Design review of a minibinder against a Sphingomonas phage tail assembly protein

The target was a phage tail assembly protein from Sphingomonas, or possibly one domain of it.

Target sequence: MSVKADQVENLDEELVIVFKKPIDGPGGPYSQITIREPTADEIELWDKLSGVEADKKAISVVAGIPPAVAGKIPARDFYRAARRIGAFLS

Starting binder sequence: SEAKEKGLEALRDFVEDVREAKEELRELKRNGRSVKKYRKFELKRIEGYYDAFRNFFKEAIENGEAPEEVKDLLEELKDLREEIKAI

The predicted pose of the binder on its target:
Amino acid sequence: MSVKADQVENLDEELVIVFKKPIDGPGGPYSQITIREPTADEIELWDKLSGVEADKKAISVVAGIPPAVAGKIPARDFYRAARRIGAFLS
Amino acid sequence: SEAKEKGLEALRDFVEDVREAKEELRELKRNGRSVKKYRKFELKRIEGYYDAFRNFFKEAIENGEAPEEVKDLLEELKDLREEIKAI
Repeated sequence: MSVKADQVENLDEELVIVFKKPIDGPGGPYSQITIREPTADEIELWDKLSGVEADKKAISVVAGIPPAVAGKIPARDFYRAARRIGAFLS
Repeated sequence: SEAKEKGLEALRDFVEDVREAKEELRELKRNGRSVKKYRKFELKRIEGYYDAFRNFFKEAIENGEAPEEVKDLLEELKDLREEIKAI
């Protein structure tokens, strides 16, 4: 048992995602990423994209990783990363 | 097939992520935070992923070969979209 059932993540804090297996790619391997609040200029880089393409660009920019690496992130981690970027807009 | 099994797993994971986003939006609103921009971001994601998953399973659905779970999950995404819209 690692997490209390009633505990809620603090959506204002940076999110560190530790991968189950390191991800290979330029500058790697990558064992984790950090999702921080994006700047307005950064949001402009993906706000006209949609779906997976938008999420991949947003994660690449915010986590500071190559797009090829972002595209290899396992689905659960990928969705969670994109969701936190969205939460920072609140 | 392996590709279809992985696609179904990804769809399950996305639907769960949307359930989590719904609860986060409700919590933010309950705590007096603006949810407008996060909600808009999430609704755009849902529409894009719904289209992608529907296209991935399109032929299987048309041929009557898609697991019932695929149709159920796609319908839940539509319901979740409406719930999130209403927050």

All structures and effects described here were predicted by a structural model, and none was verified by measurement.

Changing Y to H at position 49, in the binder's second helix, likely made it a tighter binder than the starting design, which served as the initial reference. The tyrosine had rested against G51, V52, D55 and Y79 of the target and formed a hydrogen bond to D55. Histidine kept that bond and the contacts with G51, V52 and Y79, but no longer pressed against D55. Elsewhere, hydrogen bonds from binder A10 to the backbone of target Y79 and from binder R33 to target S90 disappeared. The contacts alone did not explain the gain, though a smaller polar ring may have fitted more comfortably beside the aspartate. This variant became the reference, and H49 was carried forward.

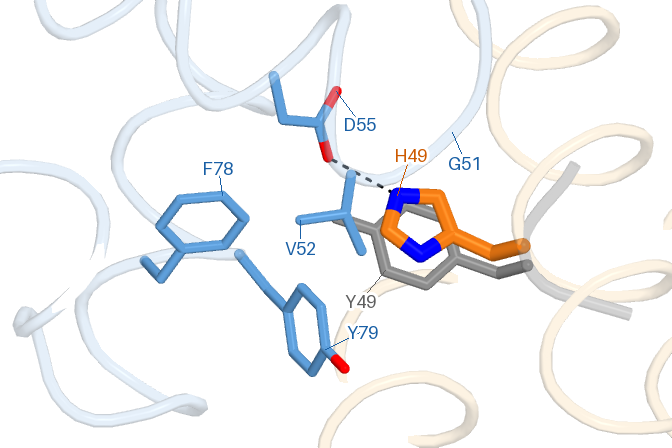
Y to H at position 49, with the old side chain in gray, the new one in orange, and target residues G51, V52, D55, F78 and Y79 in blue. Dashes in these pictures mark polar contacts in a single prediction; some don't hold up in repeat predictions, and the text doesn't count them.

For L to N at position 28, in the binder's first helix, the prediction was a large setback. The leucine had lain against L11 and S90 of the target, and with asparagine the model could not place the binder reliably. A polar amide is a poor partner for a leucine side chain, so the loss of a hydrophobic contact with target L11 was a plausible cause.

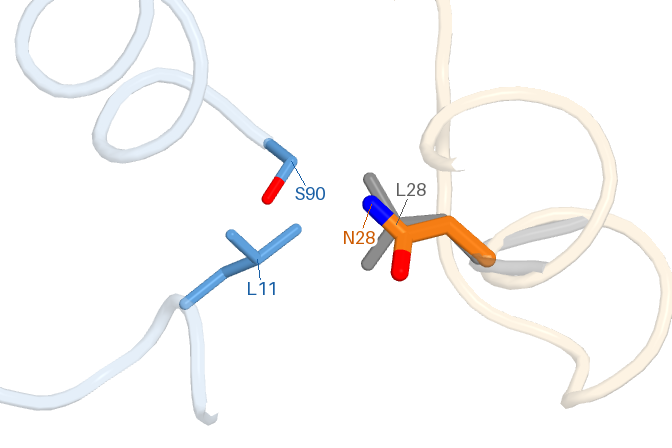
L to N at position 28, laid onto the reference pose, beside target L11 and S90.

Substituting L to F at position 28 seemed to diminish predicted affinity sharply. Phenylalanine still reached target L11 and S90, but contacts shifted around it. Binder E20 lost its close contact with target R83, and binder E24 no longer lay against L11 or R83, while binder Y38 gained contacts with target R83 and S90. The bulkier ring may have nudged the first helix out of position, which suggested that hydrophobicity alone was not enough here.

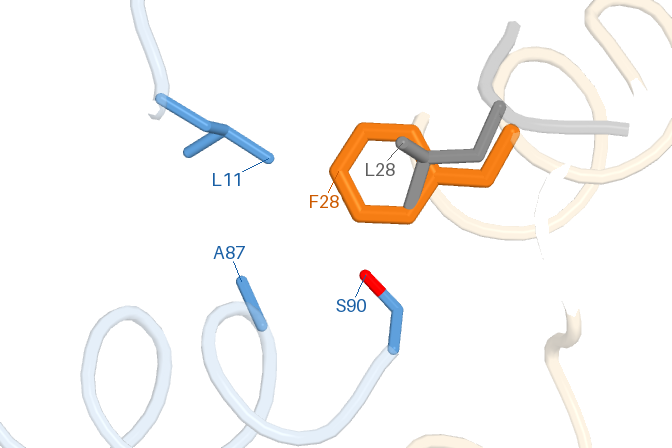
L to F at position 28, with target L11, A87 and S90.

Once D to S at position 17 was made, the modelled interaction with the target was badly undermined. The aspartate, in the first helix, had sat against target Y79 and R83 and formed a salt bridge with R83. Serine instead made hydrogen bonds to R83 and to the backbone of Y79. Binder D13 also gained a contact with target A75, binder K44 touched target S50, and binder R33 regained its hydrogen bond to target S90. These additions apparently could not replace a negative charge set against the arginine.

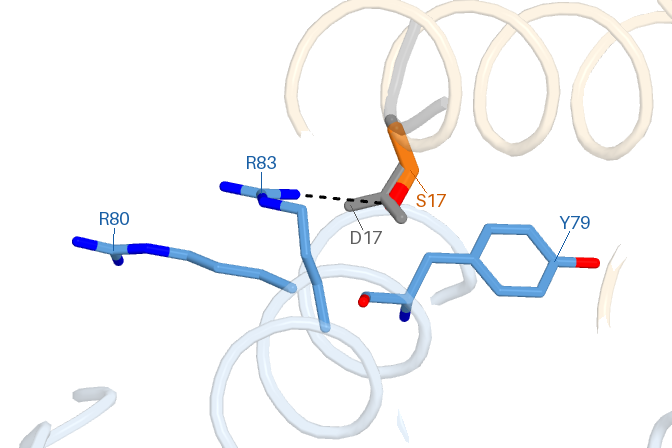
D to S at position 17, with target Y79, R80 and R83.

The variant with L to M at position 28 was predicted to engage the target less strongly than the reference did. Methionine kept the contact with target L11 but lost the one with S90, and binder R45 drew away from target A82. The penalty was smaller than with asparagine or phenylalanine, perhaps because methionine is both nonpolar and close to leucine in size. Leucine, with its compact branched shape, stayed in place.

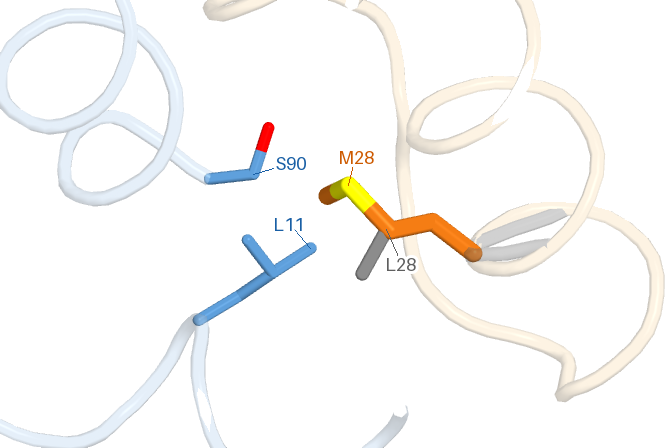
L to M at position 28, with target L11 and S90.

With F to S at position 41, in the second helix, computed binding deteriorated severely against the reference. The phenylalanine ring had covered target G86 and L89, which serine only grazed. Binder Y38 picked up contacts with target R83 and S90, but the salt bridge from binder D13 to target R76 was lost. So were the contact from binder E20 to target R83 and the hydrogen bond from binder K44 to the backbone of target L49. Glycine leaves a shallow hollow on a helix surface, and serine was probably too small to fill the one at G86.

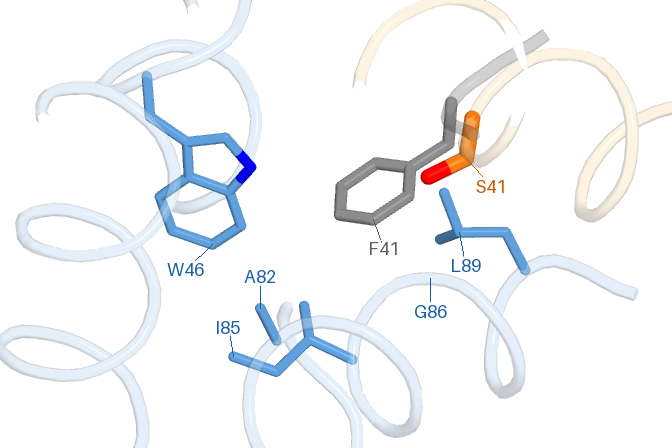
F to S at position 41, with target W46, A82, I85, G86 and L89.

Changing F to Y at position 41 likely made the design a tighter binder than the reference. Tyrosine retained the contacts with target G86 and L89, extended them to A82 and I85, and formed a hydrogen bond to the backbone of A82. The added hydroxyl presumably gave the ring a polar anchor without sacrificing its hydrophobic surface. This variant, carrying both H49 and Y41, became the new reference.

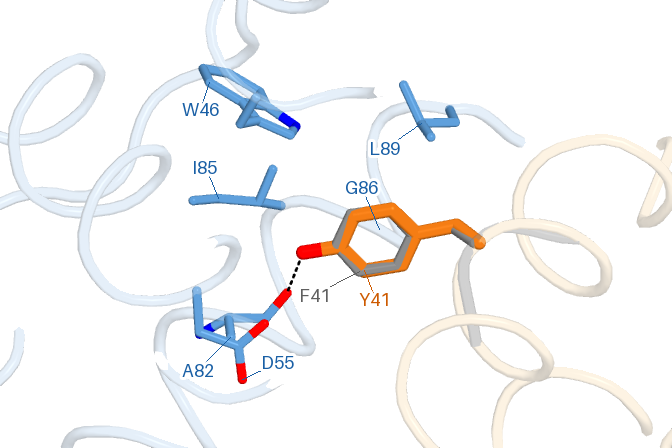
F to Y at position 41, with target W46, D55, A82, I85, G86 and L89.

The computed verdict on H to L at position 49 was a major setback. Histidine had fitted against target G51, V52 and Y79 while hydrogen bonding to D55, and the leucine variant yielded no dependable binding arrangement. Both tyrosine and histidine had offered a flat ring and a polar group for the aspartate. Leucine offered neither, and either loss could have been responsible.

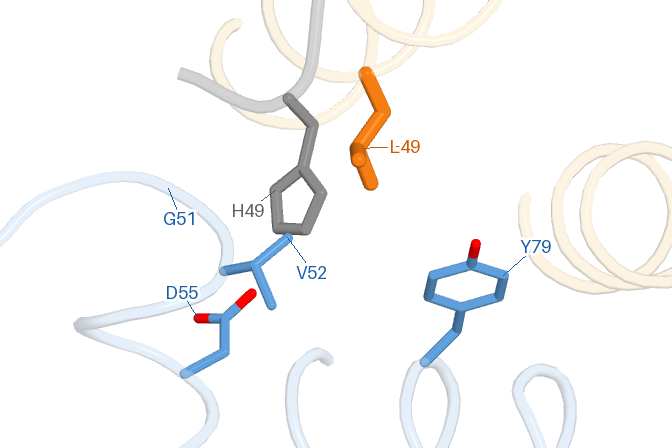
H to L at position 49, with target G51, V52, D55 and Y79.

Substituting R to E at position 33, in the loop between the binder's first two helices, seemed to diminish modelled affinity greatly. The arginine had formed a salt bridge with target D12, and with glutamate the position of the binder became uncertain. Reversing the charge probably turned an attraction into a repulsion, particularly as the same target loop also carried the acidic E9.

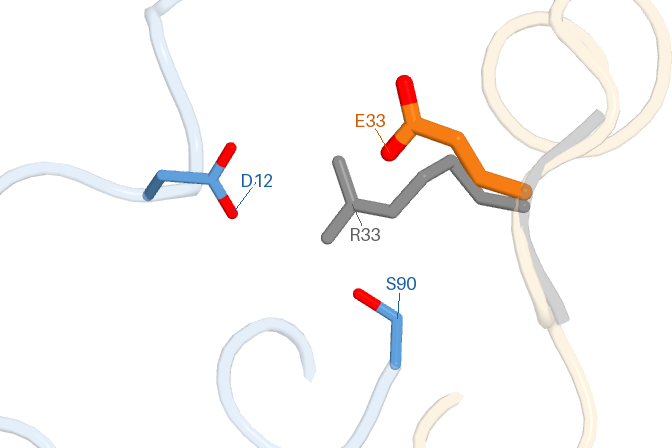
R to E at position 33, laid onto the reference pose, beside target D12 and S90.

After A to E at position 10 was made, the predicted interaction was preserved at about the level of the reference. The alanine, early in the first helix, had only brushed target Y79, and glutamate made similarly faint contact with A75 and Y79. The position appeared to lie at the rim of the interface, where a longer, charged side chain had room but found no real partner. The substitution was not carried forward.

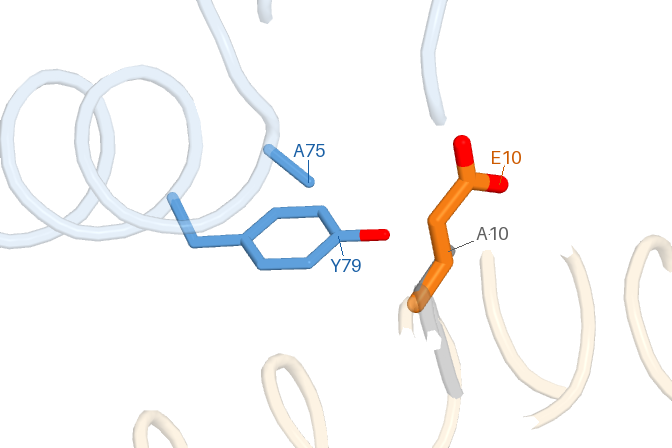
A to E at position 10, with target A75 and Y79.

The variant with R to K at position 45 was expected to engage the target far less strongly than the reference did. The arginine, in the second helix, had formed a salt bridge with target D55 and lain against A82. Although lysine kept the positive charge, the model found no convincing placement for the binder. The site may have depended on arginine's longer reach and its flat guanidinium group, which can meet a carboxylate with paired hydrogen bonds.

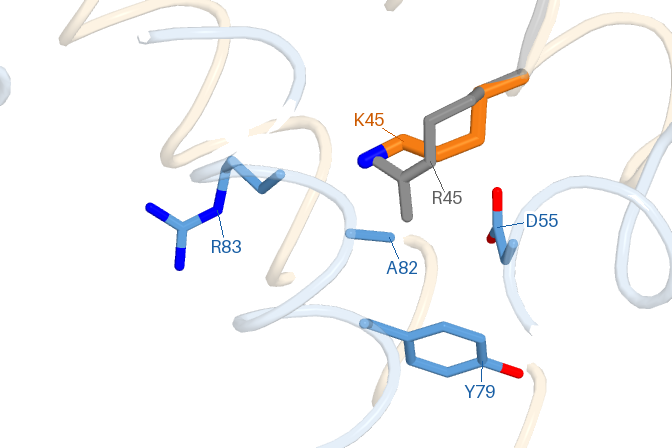
R to K at position 45, laid onto the reference pose, beside target D55, Y79, A82 and R83.

With G to N at position 48, predicted binding fell well below that of the reference. The glycine, also in the second helix, had been in only slight contact with target S50 and G51. Asparagine pressed against both, while binder Y41 lost its contact with target I85. The new side chain may have acted as a wedge where the helix needed to approach the target loop closely.

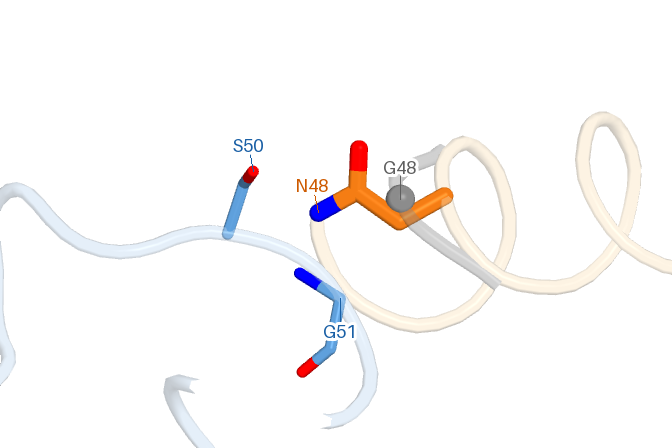
G to N at position 48, with target S50 and G51.

Changing F to M at position 14, in the first helix, likely made the design a much looser binder than the reference. Both side chains lay against target Y79, so the contacts did not account for the drop. One possibility was that a rigid aromatic ring supported the tyrosine, or the binder's own core, better than flexible methionine could.

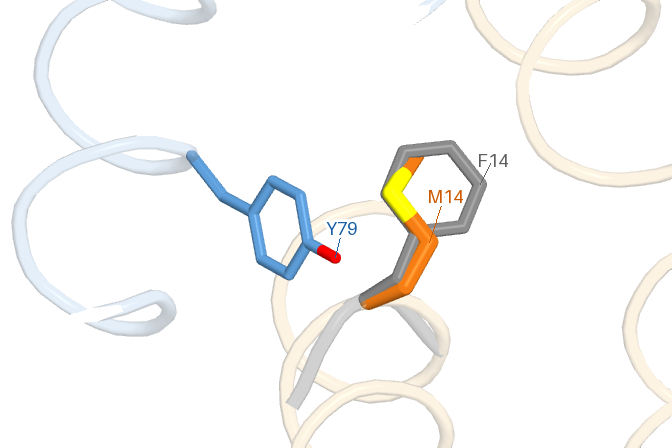
F to M at position 14, with target Y79.

For Y to L at position 41, the computed result was a substantial setback. Tyrosine had spanned target A82, I85, G86 and L89 and bonded to the backbone of A82, whereas leucine left the model unsure where the binder belonged. Phenylalanine had sustained a complex without that hydrogen bond, so the missing hydroxyl was unlikely to be the whole explanation. Together with the serine result, this pointed to a need for a broad aromatic ring.

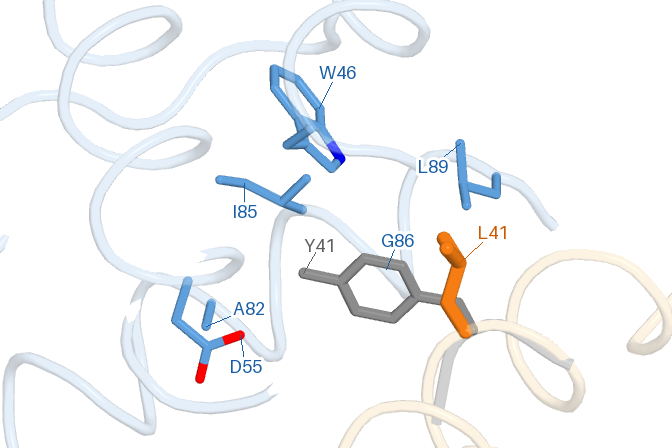
Y to L at position 41, laid onto the reference pose, beside target W46, D55, A82, I85, G86 and L89.

Substituting Y to L at position 38 seemed to cut expected affinity steeply. This tyrosine, about a turn from Y41 in the binder's second helix, had covered target G86 and A87. No trustworthy complex emerged with leucine. Those small target residues present a fairly flat surface, which a ring probably matched better than a shorter, branched side chain.

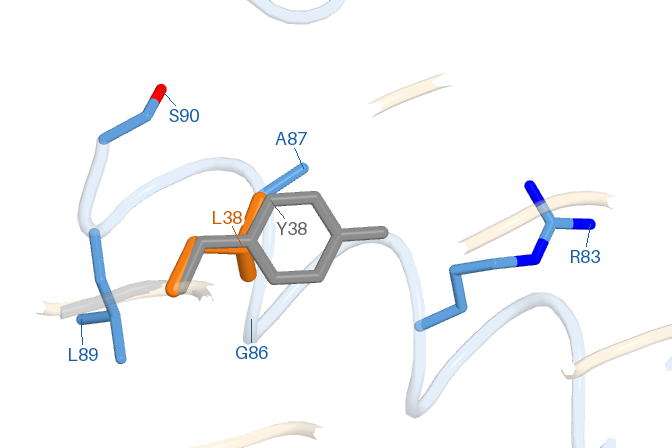
Y to L at position 38, laid onto the reference pose, beside target R83, G86, A87, L89 and S90.

Once S to T at position 34 was made, the computed interaction was weakened. Serine and threonine at this loop position both just skimmed target S90, and binder Y38 gained a contact with that same residue. Nothing in these contacts explained the decline, although the extra methyl group might have disturbed the loop's shape.

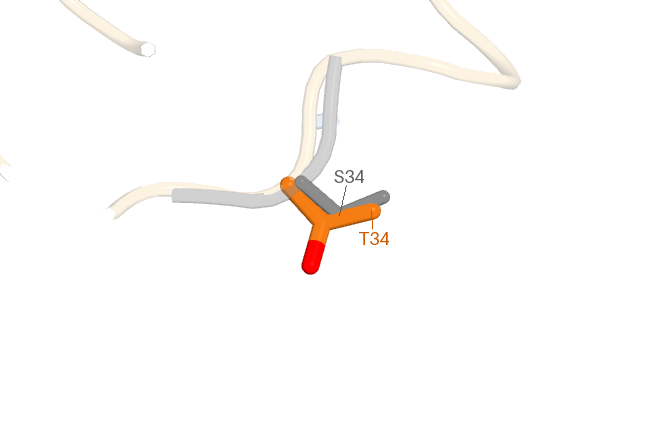
S to T at position 34, with no target residue close enough to be drawn.

The variant with S to Q at position 34 was predicted to engage the target much less strongly than the reference did. Serine's marginal contact with target S90 gave way to a complex that could not be modelled with confidence. Because threonine had also fared worse, the likelier role of serine was within the binder, perhaps shaping the turn that positioned R33 and led into the second helix.

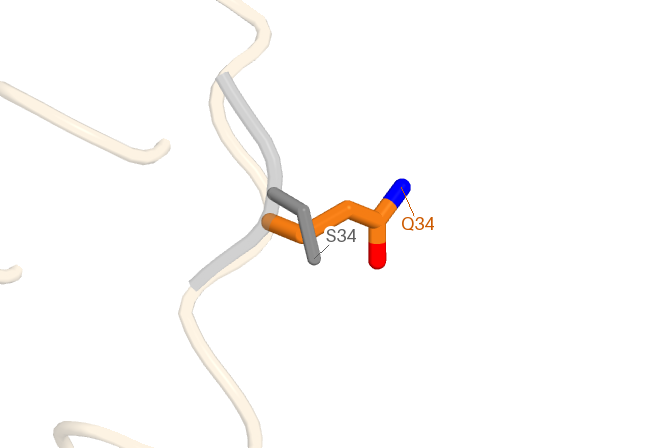
S to Q at position 34, with no target residue close enough to be drawn.

The best design overall combined Y to H at position 49 with F to Y at position 41. It was predicted to bind better than the starting design, and its interface was modelled with confidence.

Final binder sequence: SEAKEKGLEALRDFVEDVREAKEELRELKRNGRSVKKYRKYELKRIEGHYDAFRNFFKEAIENGEAPEEVKDLLEELKDLREEIKAI

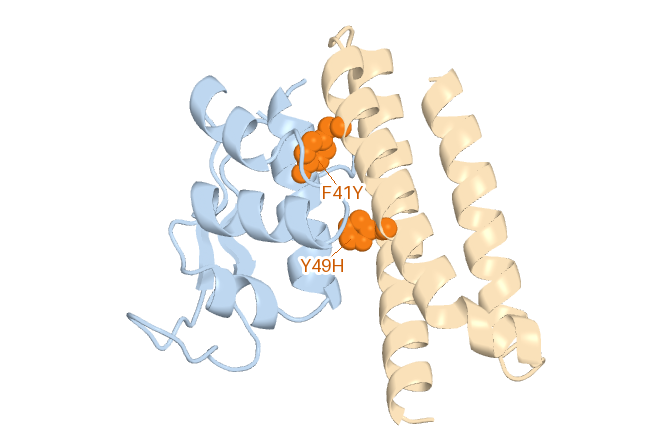
The whole final complex, with the target in pale blue, the binder in pale orange, and the side chains that differ from the start as orange spheres.

Taken together, the predictions favored aromatic rings over the target's helical surface from A82 to L89. Tyrosine at binder position 38 covered target G86 and A87, and tyrosine at 41 added a hydrogen bond to the backbone of target A82. Target Y79 was best met by phenylalanine at binder position 14 and histidine at 49, the latter also bonding to target D55. Binder position 28 called for a medium-sized hydrophobic side chain against target L11, with leucine preferred.

The predictions also favored specific charge pairs: binder D17 with target R83, binder R33 with target D12, and binder R45 with target D55, where lysine was no substitute. Glycine at binder position 48 and serine at 34 were best left small, while position 10 tolerated glutamate without benefit. The changes to avoid were replacing the interface rings with nonaromatic side chains, removing or reversing the paired charges, and adding bulk where the binder ran close to the target, even when doing so created new contacts.